Client: Which surface does the binder cover? My target is a transposase from Bacillales, possibly a single domain of it, and the binder is a nanobody.

Target: MKNHVYQNGRLIQTNKKFSALKQKQKEWITNELRQRYISAINHPHVKLNPKKRDQILDEVYDLIEGKEIWIPYGEVKRHYFSKIPSFIRKNKKMMQEEIKGES

Starting nanobody: DVQLVESGGGLVQAGGSLRLSCAASGFTFSRYPMYWGRQAPGKGREWVSGISVSSEYLYYASSVKGRFTISRDNAKNTLYLQMNNLKPEDTALYYCATFANPFGSDTDLRFYWGQGTQVTVSS

Predicted complex (target, then binder):
Amino acid sequence: MKNHVYQNGRLIQTNKKFSALKQKQKEWITNELRQRYISAINHPHVKLNPKKRDQILDEVYDLIEGKEIWIPYGEVKRHYFSKIPSFIRKNKKMMQEEIKGES
Amino acid sequence: DVQLVESGGGLVQAGGSLRLSCAASGFTFSRYPMYWGRQAPGKGREWVSGISVSSEYLYYASSVKGRFTISRDNAKNTLYLQMNNLKPEDTALYYCATFANPFGSDTDLRFYWGQGTQVTVSS
Repeated sequence: MKNHVYQNGRLIQTNKKFSALKQKQKEWITNELRQRYISAINHPHVKLNPKKRDQILDEVYDLIEGKEIWIPYGEVKRHYFSKIPSFIRKNKKMMQEEIKGES
Repeated sequence: DVQLVESGGGLVQAGGSLRLSCAASGFTFSRYPMYWGRQAPGKGREWVSGISVSSEYLYYASSVKGRFTISRDNAKNTLYLQMNNLKPEDTALYYCATFANPFGSDTDLRFYWGQGTQVTVSS
């Protein structure tokens, strides 16, 4: 079955949604993704190339597994991709505010 | 305490070259992107160049592309800007900056700036 993961010989629900995580877990995952994405952007309005974009996802997913948080990779990927526009907007805002208010 | 100290500015004739340095301390330099900004007299500050953690991803403002080269030496905690074919419009106070979260995962990223080094290009 493509929709299951073995753990101790049992089928584990592979369709767990990102929204079903505890609020603290959702915030932590989002913050780890956002910090890495924004730190890699060095130009306003620029998306990361797919290689760097996907490296960030893989790095964060390794952290998720290390904390023993159960969530399918595809759910984290979907959440991440949906948030990229907001990461770009935050980076643009922060870079613009830094130079606008200085004399 | 994040500290960024620029050096290498000075007076140069148009067409000349300068190399700026930025010595960094008080944070893990190799973990954060680095930037150069500048502010000309009577003008707002602008971004000049940026470099990612591993130097794979470089940014240049269109006004300096092809003339300026950003680089970093993570072993020396130093950022560089090689400026070639300088023009009078490059005259500015040049700042290095980092976009960092040196206090842990729960704080948002913010910019930290140096004091700047003056570059003056005469015609």

Consultant: It covers two helical stretches and the loop that follows the first. The structures are models, and every verdict on binding is a prediction drawn from them, with nothing measured. Numbering is sequential along each chain and follows no antibody scheme. Each design is compared with the best so far, the template.

Client: In short, what is the expected effect of P33→L with Y59→F?

Consultant: They are expected to diminish binding. In the template, P33 of CDR1 rests on target S39, and Y59 of CDR2 lies against target N42 and H43. The variant has no reliable pose, so I cannot say whether the bulkier leucine or the missing hydroxyl is responsible. The starting design remains the template.

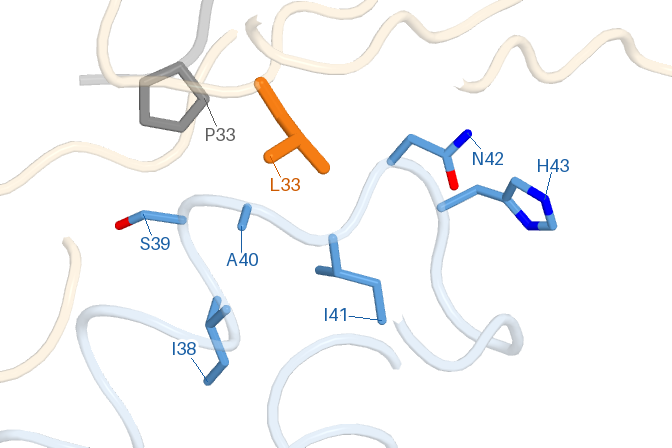
P33→L beside target I38 through H43, with the old side chain gray, the new one orange and target residues blue. Each close-up shows one of several predicted models, with close polar atoms joined by dashes; a bond that most other predictions lack is treated as absent in the text.

Client: If we introduce Y57→I and Y59→S, should we expect an improvement?

Consultant: No, expect a decline. Y57 in CDR2 hydrogen-bonds through its backbone to target N42, bonds to the backbone of target K47 and leans on target L48. No dependable placement emerges for the variant. Removing both rings plausibly leaves the target loop less supported, though their effects cannot be separated.

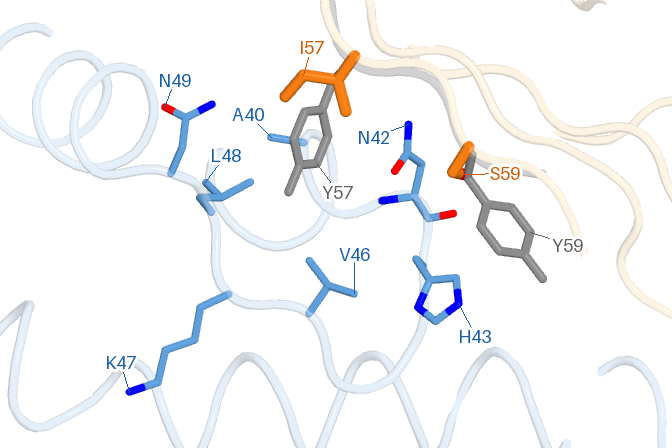
Y57→I and Y59→S, laid onto the earlier design's pose, near target N42, H43, K47 and L48.

Client: Is S54→D with F99→L predicted to strengthen or weaken binding?

Consultant: To strengthen it greatly. S54 in CDR2 has no lasting contact, whereas aspartate just reaches target K52, an opposite charge. In CDR3, F99 presses on target I38 and M94, while the smaller leucine only grazes them and target N91. Binder N101 also gains a hydrogen bond to target Q35. Charge pairing, an easier fit for CDR3 or both may help. This design becomes the template.

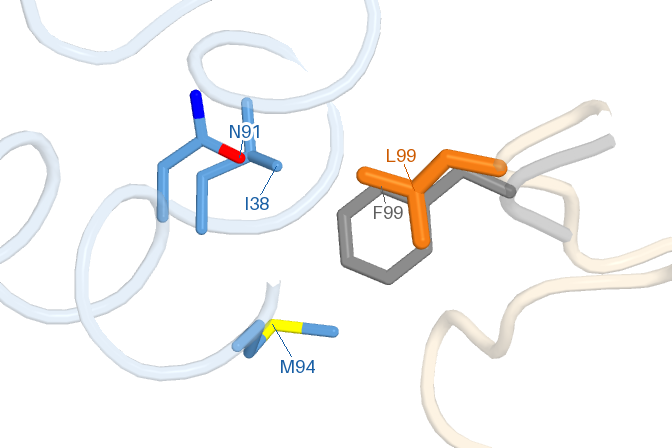
F99→L among target I38, N91 and M94.

Client: Does F111→R leave the predicted affinity intact?

Consultant: No, predicted affinity drops sharply. F111 in CDR3 sits against target M94, M95 and E98, and the arginine variant cannot be placed with confidence. Although arginine could in principle pair with the glutamate, the methionines probably need a nonpolar partner.

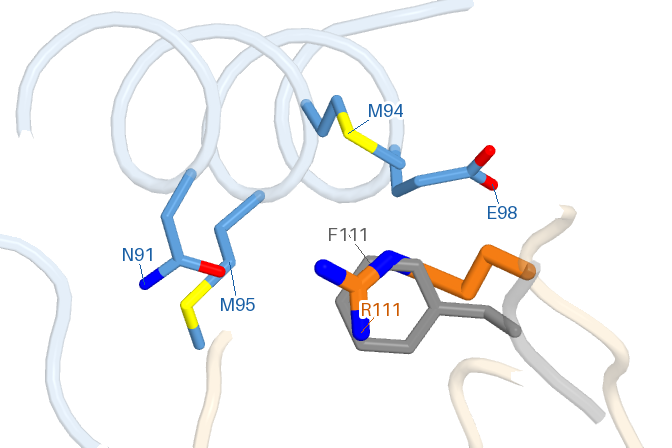
F111→R with target N91, M94, M95 and E98.

Client: Give a verdict on Y59→S alone: tighter, looser or the same?

Consultant: Much looser, by prediction. Binder Y59 lies on target H43 in this template, and with serine the pose becomes uncertain. This edit isolates the position, suggesting that a short side chain cannot replace the ring's broad contact with the histidine.

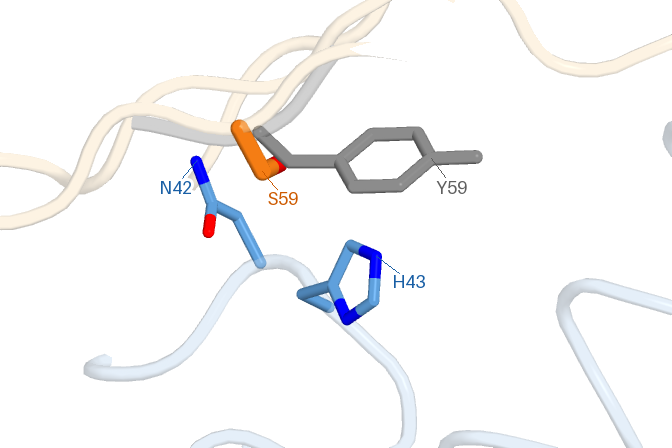
Y59→S beside target N42 and H43.

Client: What effect is expected from L99→S with S105→P?

Consultant: Binding is expected to diminish. Both lie in CDR3. Serine at 99 gives up leucine's light contact with target I38, N91 and M94, while proline at 105 skims target N31, E32 and Q35 just as serine does. Framework R45 also loses its salt bridge to target E102. Lost nonpolar surface is a plausible cause, but so is a stiffer loop.

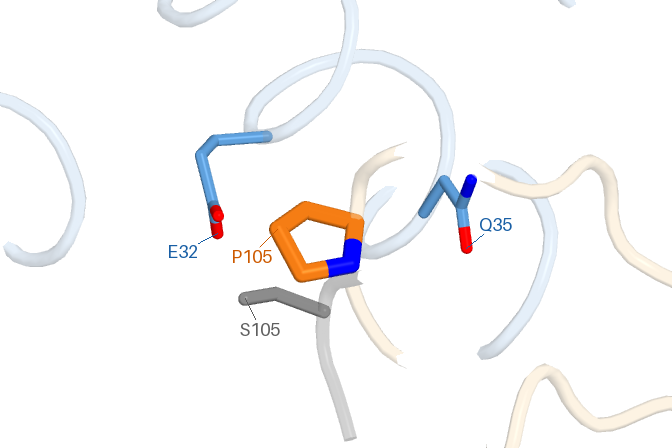
S105→P near target E32 and Q35.

Client: Should we expect P33→S with S52→Y to improve the binder?

Consultant: No, a decline is predicted. Binder P33 rests on target S39 and N42. Serine keeps the N42 contact and hydrogen-bonds to the target backbone at S39, A40 and I41. In CDR2, S52 only brushes target A40 and N42, while tyrosine settles on target I41, N42 and L48. Other contacts form too, but binder Y57 loses its bond to the backbone of target N49. With so much gained, the contacts do not readily explain the result.

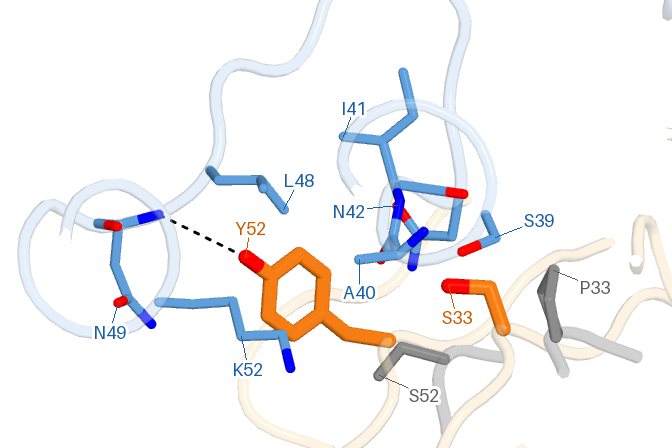
P33→S and S52→Y with target S39 through N42, L48 and N49.

Client: Would S52→N with V53→L strengthen or weaken binding?

Consultant: The pair is predicted to strengthen it. In the template, both CDR2 positions make only glancing contact. Now N52 hydrogen-bonds to the backbone of target A40, L53 lies against that same alanine, and binder E56 comes to rest on target K52. The gain may reflect a closer fit around the helix end, though neither edit can take sole credit. Both enter the template.

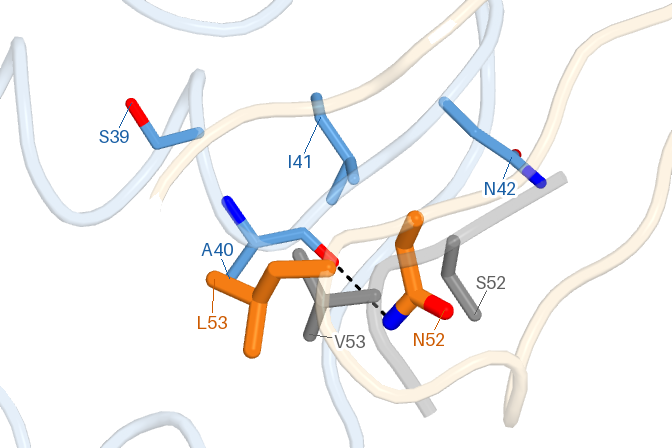
S52→N and V53→L beside target S39, A40, I41 and N42.

Client: Does affinity stay intact with E56→T and D108→K?

Consultant: No, modelled affinity drops. E56 in CDR2 forms a salt bridge with target K52 and a hydrogen bond with target N49. D108 in CDR3 bridges to target R34 and K90 and bonds to target Q35. Neither replacement holds a steady contact. These basic patches appear to want acidic partners, and a lysine would face its own charge.

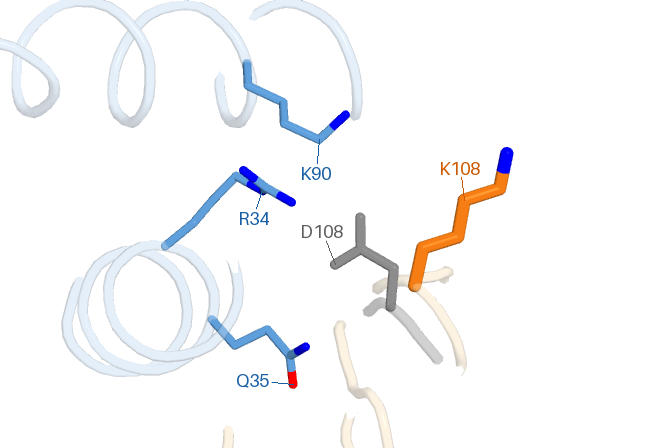
D108→K with target R34, Q35 and K90.

Client: Tighter, looser or the same for Y59→Q?

Consultant: Far looser in the prediction. Where tyrosine lies on target H43, glutamine touches target N42 and H43 and hydrogen-bonds to the histidine. Contacts shift elsewhere: some form, but framework W47 loses its bond to the backbone of target M95 and its contact with target E98, and binder R45 leaves target I99. As serine also fares badly, I infer that the ring helps seat the nanobody in a way a new hydrogen bond cannot.

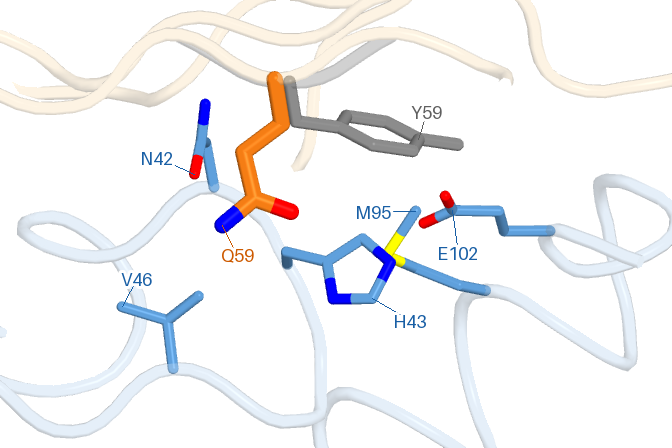
Y59→Q with target N42, H43, V46, M95 and E102.

Client: Briefly, what should I51→Y do to binding?

Consultant: It is expected to diminish it greatly. Either residue at this CDR2 position hardly reaches target N42. However, binder E56 loses its packing and salt bridge with target K52, and binder Y57 comes off target L48. The harm looks indirect, with the larger ring perhaps reshaping CDR2.

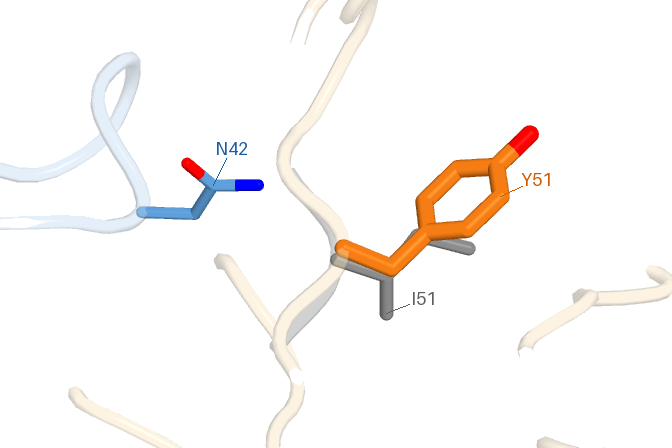
I51→Y near target N42.

Client: If we introduce Y32→Q and N101→L, should the binder improve?

Consultant: No, expect it to fall back. Position 32 in CDR1 grazes target S39 with either side chain. At 101 in CDR3, leucine still touches target Q35 but cannot make asparagine's hydrogen bond. That loss is a reasonable suspect, although the CDR1 edit may contribute.

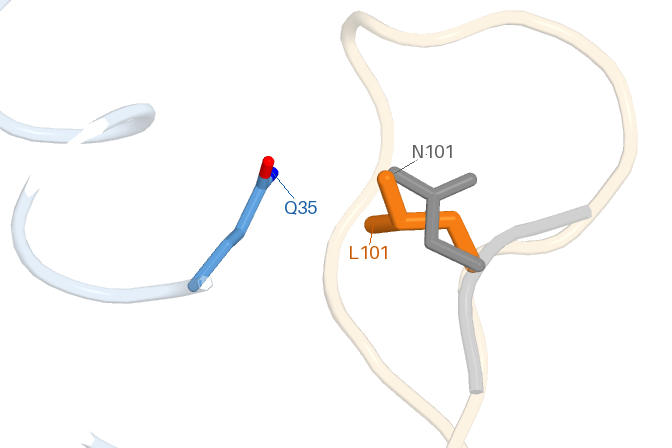
N101→L beside target Q35.

Client: Is L53→P predicted to strengthen or weaken binding?

Consultant: Predicted to strengthen it. Leucine rests on target A40, while proline covers both S39 and A40. Its compact ring may suit the helix end, and its restricted backbone may steady CDR2. The template now carries P53.

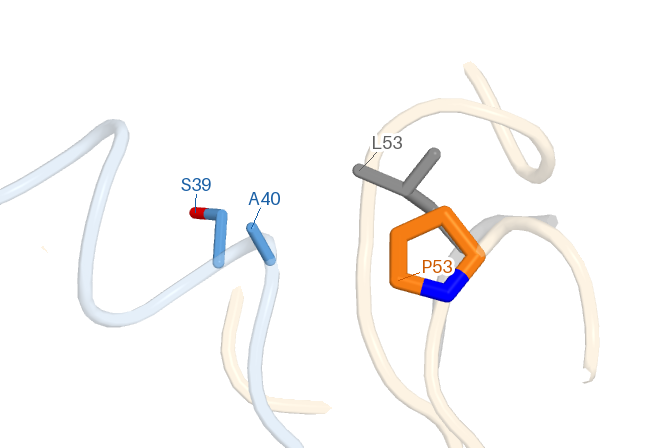
L53→P beside target S39 and A40.

Client: Do G50→L and S105→W leave affinity intact?

Consultant: No, computed affinity falls. The backbone of G50 in CDR2 bonds to target N42, and that of S105 in CDR3 to target N31. Both bonds disappear: leucine merely brushes target N42 and M95, and tryptophan spreads over target E27, W28 and N31. Binder N52, E56 and Y57 lose contacts with the target loop, and binder R31 approaches the like-charged target R36. Crowding at 50 could be responsible, but the tryptophan may also shift the pose.

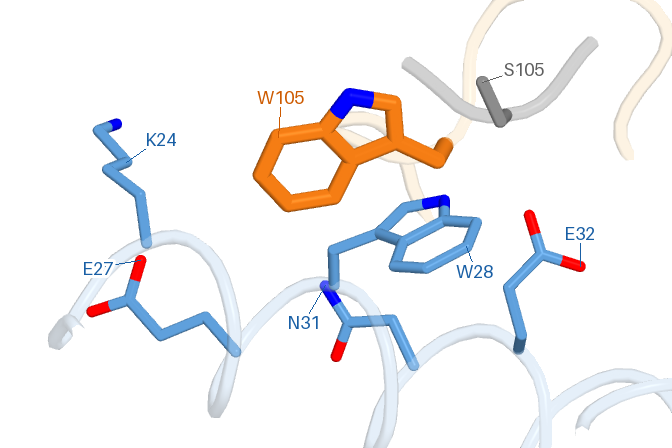
S105→W with target K24, E27, W28, N31 and E32.

Client: What is the verdict on P53→A with D108→E?

Consultant: Much looser binding is predicted. Alanine gives up proline's hold on target S39 and A40, and binder N52 slips off target I41. Glutamate keeps the charge at 108 yet loses the salt bridges to target R34 and K90, and scarcely meets target Q35. Side-chain length may matter there as well as charge, though either edit could drive the drop.

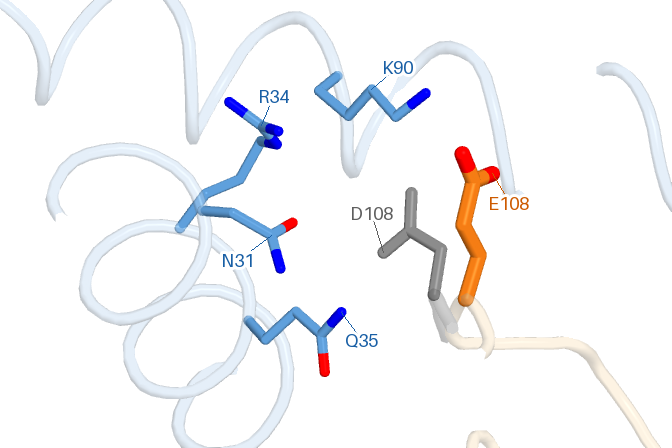
D108→E with target N31, R34, Q35 and K90.

Client: What is the expected effect of Y35→R with N52→D?

Consultant: Binding is expected to diminish steeply. Y35 in CDR1 lies against target N42 and M95, linking the loop and the later helix, while binder N52 bonds to the backbone of target A40 and touches target I41. The variant yields no trustworthy pose. Both edits put charges against neutral partners, which is probably costly, and aspartate lacks asparagine's hydrogen-bond donor.

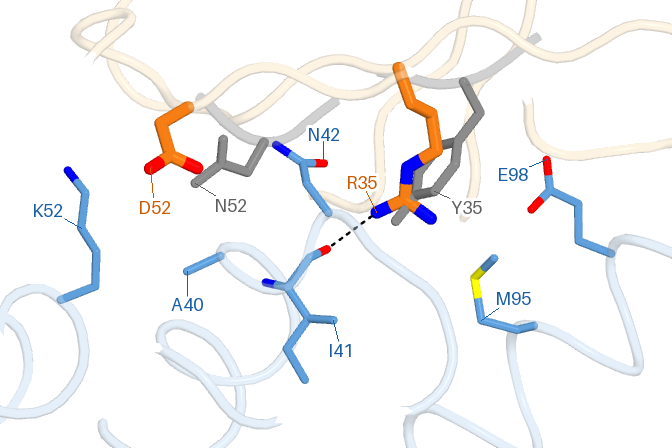
Y35→R and N52→D with target A40, I41, N42 and M95.

Client: Should we expect an improvement from S105→Y with L109→H?

Consultant: No, expect a large decline. Tyrosine at 105 loses the backbone bond to target N31 and finds no stable partner. Histidine at 109, also in CDR3, retains leucine's contacts with target Q35 and I38 and adds a hydrogen bond to target S39. Yet binder N101 loses its bond to target Q35, and binder N52 and E56 lose packing, which suggests a wider shift that neither edit alone can be blamed for.

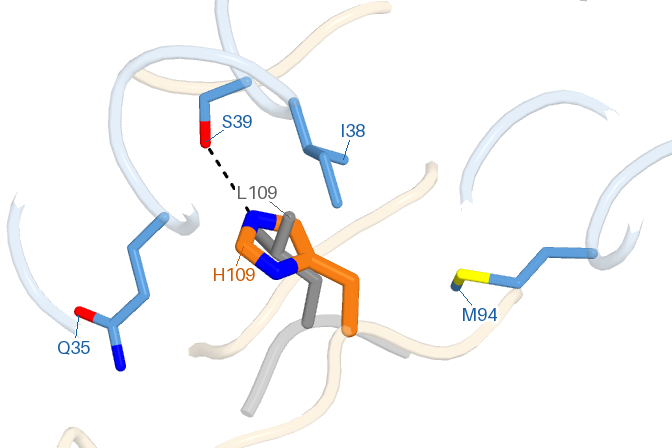
L109→H among target Q35, I38, S39 and M94.

Client: Which design ranks best overall?

Consultant: The one carrying S52→N, V53→P, S54→D and F99→L. It is predicted to bind far better than the start, and its interface is modelled with confidence.

Its sequence: DVQLVESGGGLVQAGGSLRLSCAASGFTFSRYPMYWGRQAPGKGREWVSGINPDSEYLYYASSVKGRFTISRDNAKNTLYLQMNNLKPEDTALYYCATLANPFGSDTDLRFYWGQGTQVTVSS

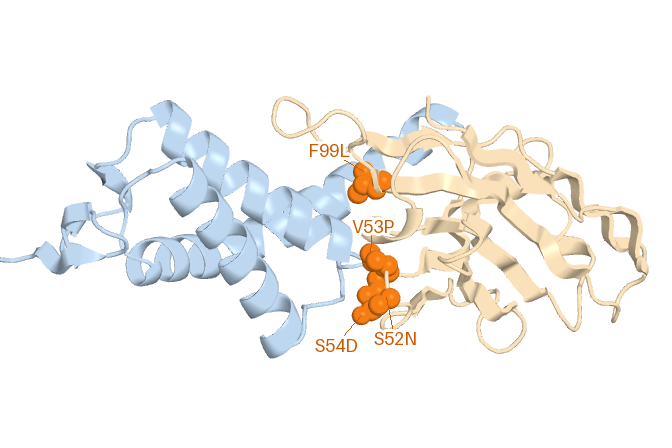
The whole final complex, with the target pale blue, the binder pale orange and side chains that differ from the start as orange spheres.

Client: What does this target want from a binder?

Consultant: The predictions favor acids facing its basic patches: binder D54 and E56 at target K52, and the short D108 at target R34 and K90. Around target S39 through N42, they favor a compact CDR2, with G50 and N52 supplying hydrogen bonds and P53 fitting closely. Binder N101 gives target Q35 a polar partner.

They also favor rings and nonpolar surface: binder Y57 and Y59 along the target loop, Y35, W47 and F111 around target M95, L99 on target M94, and L109 on target I38. Framework R45 and W113 extend the contact along the later helix.

The clearest things to avoid are tyrosine at binder position 51, serine or glutamine at 59, and arginine at 111. Bulk at 50 or 105 and new charges at 35 or 52 also look unfavorable, though that evidence comes from paired edits. In these predictions, an added hydrogen bond is a poor bargain when established contacts give way elsewhere.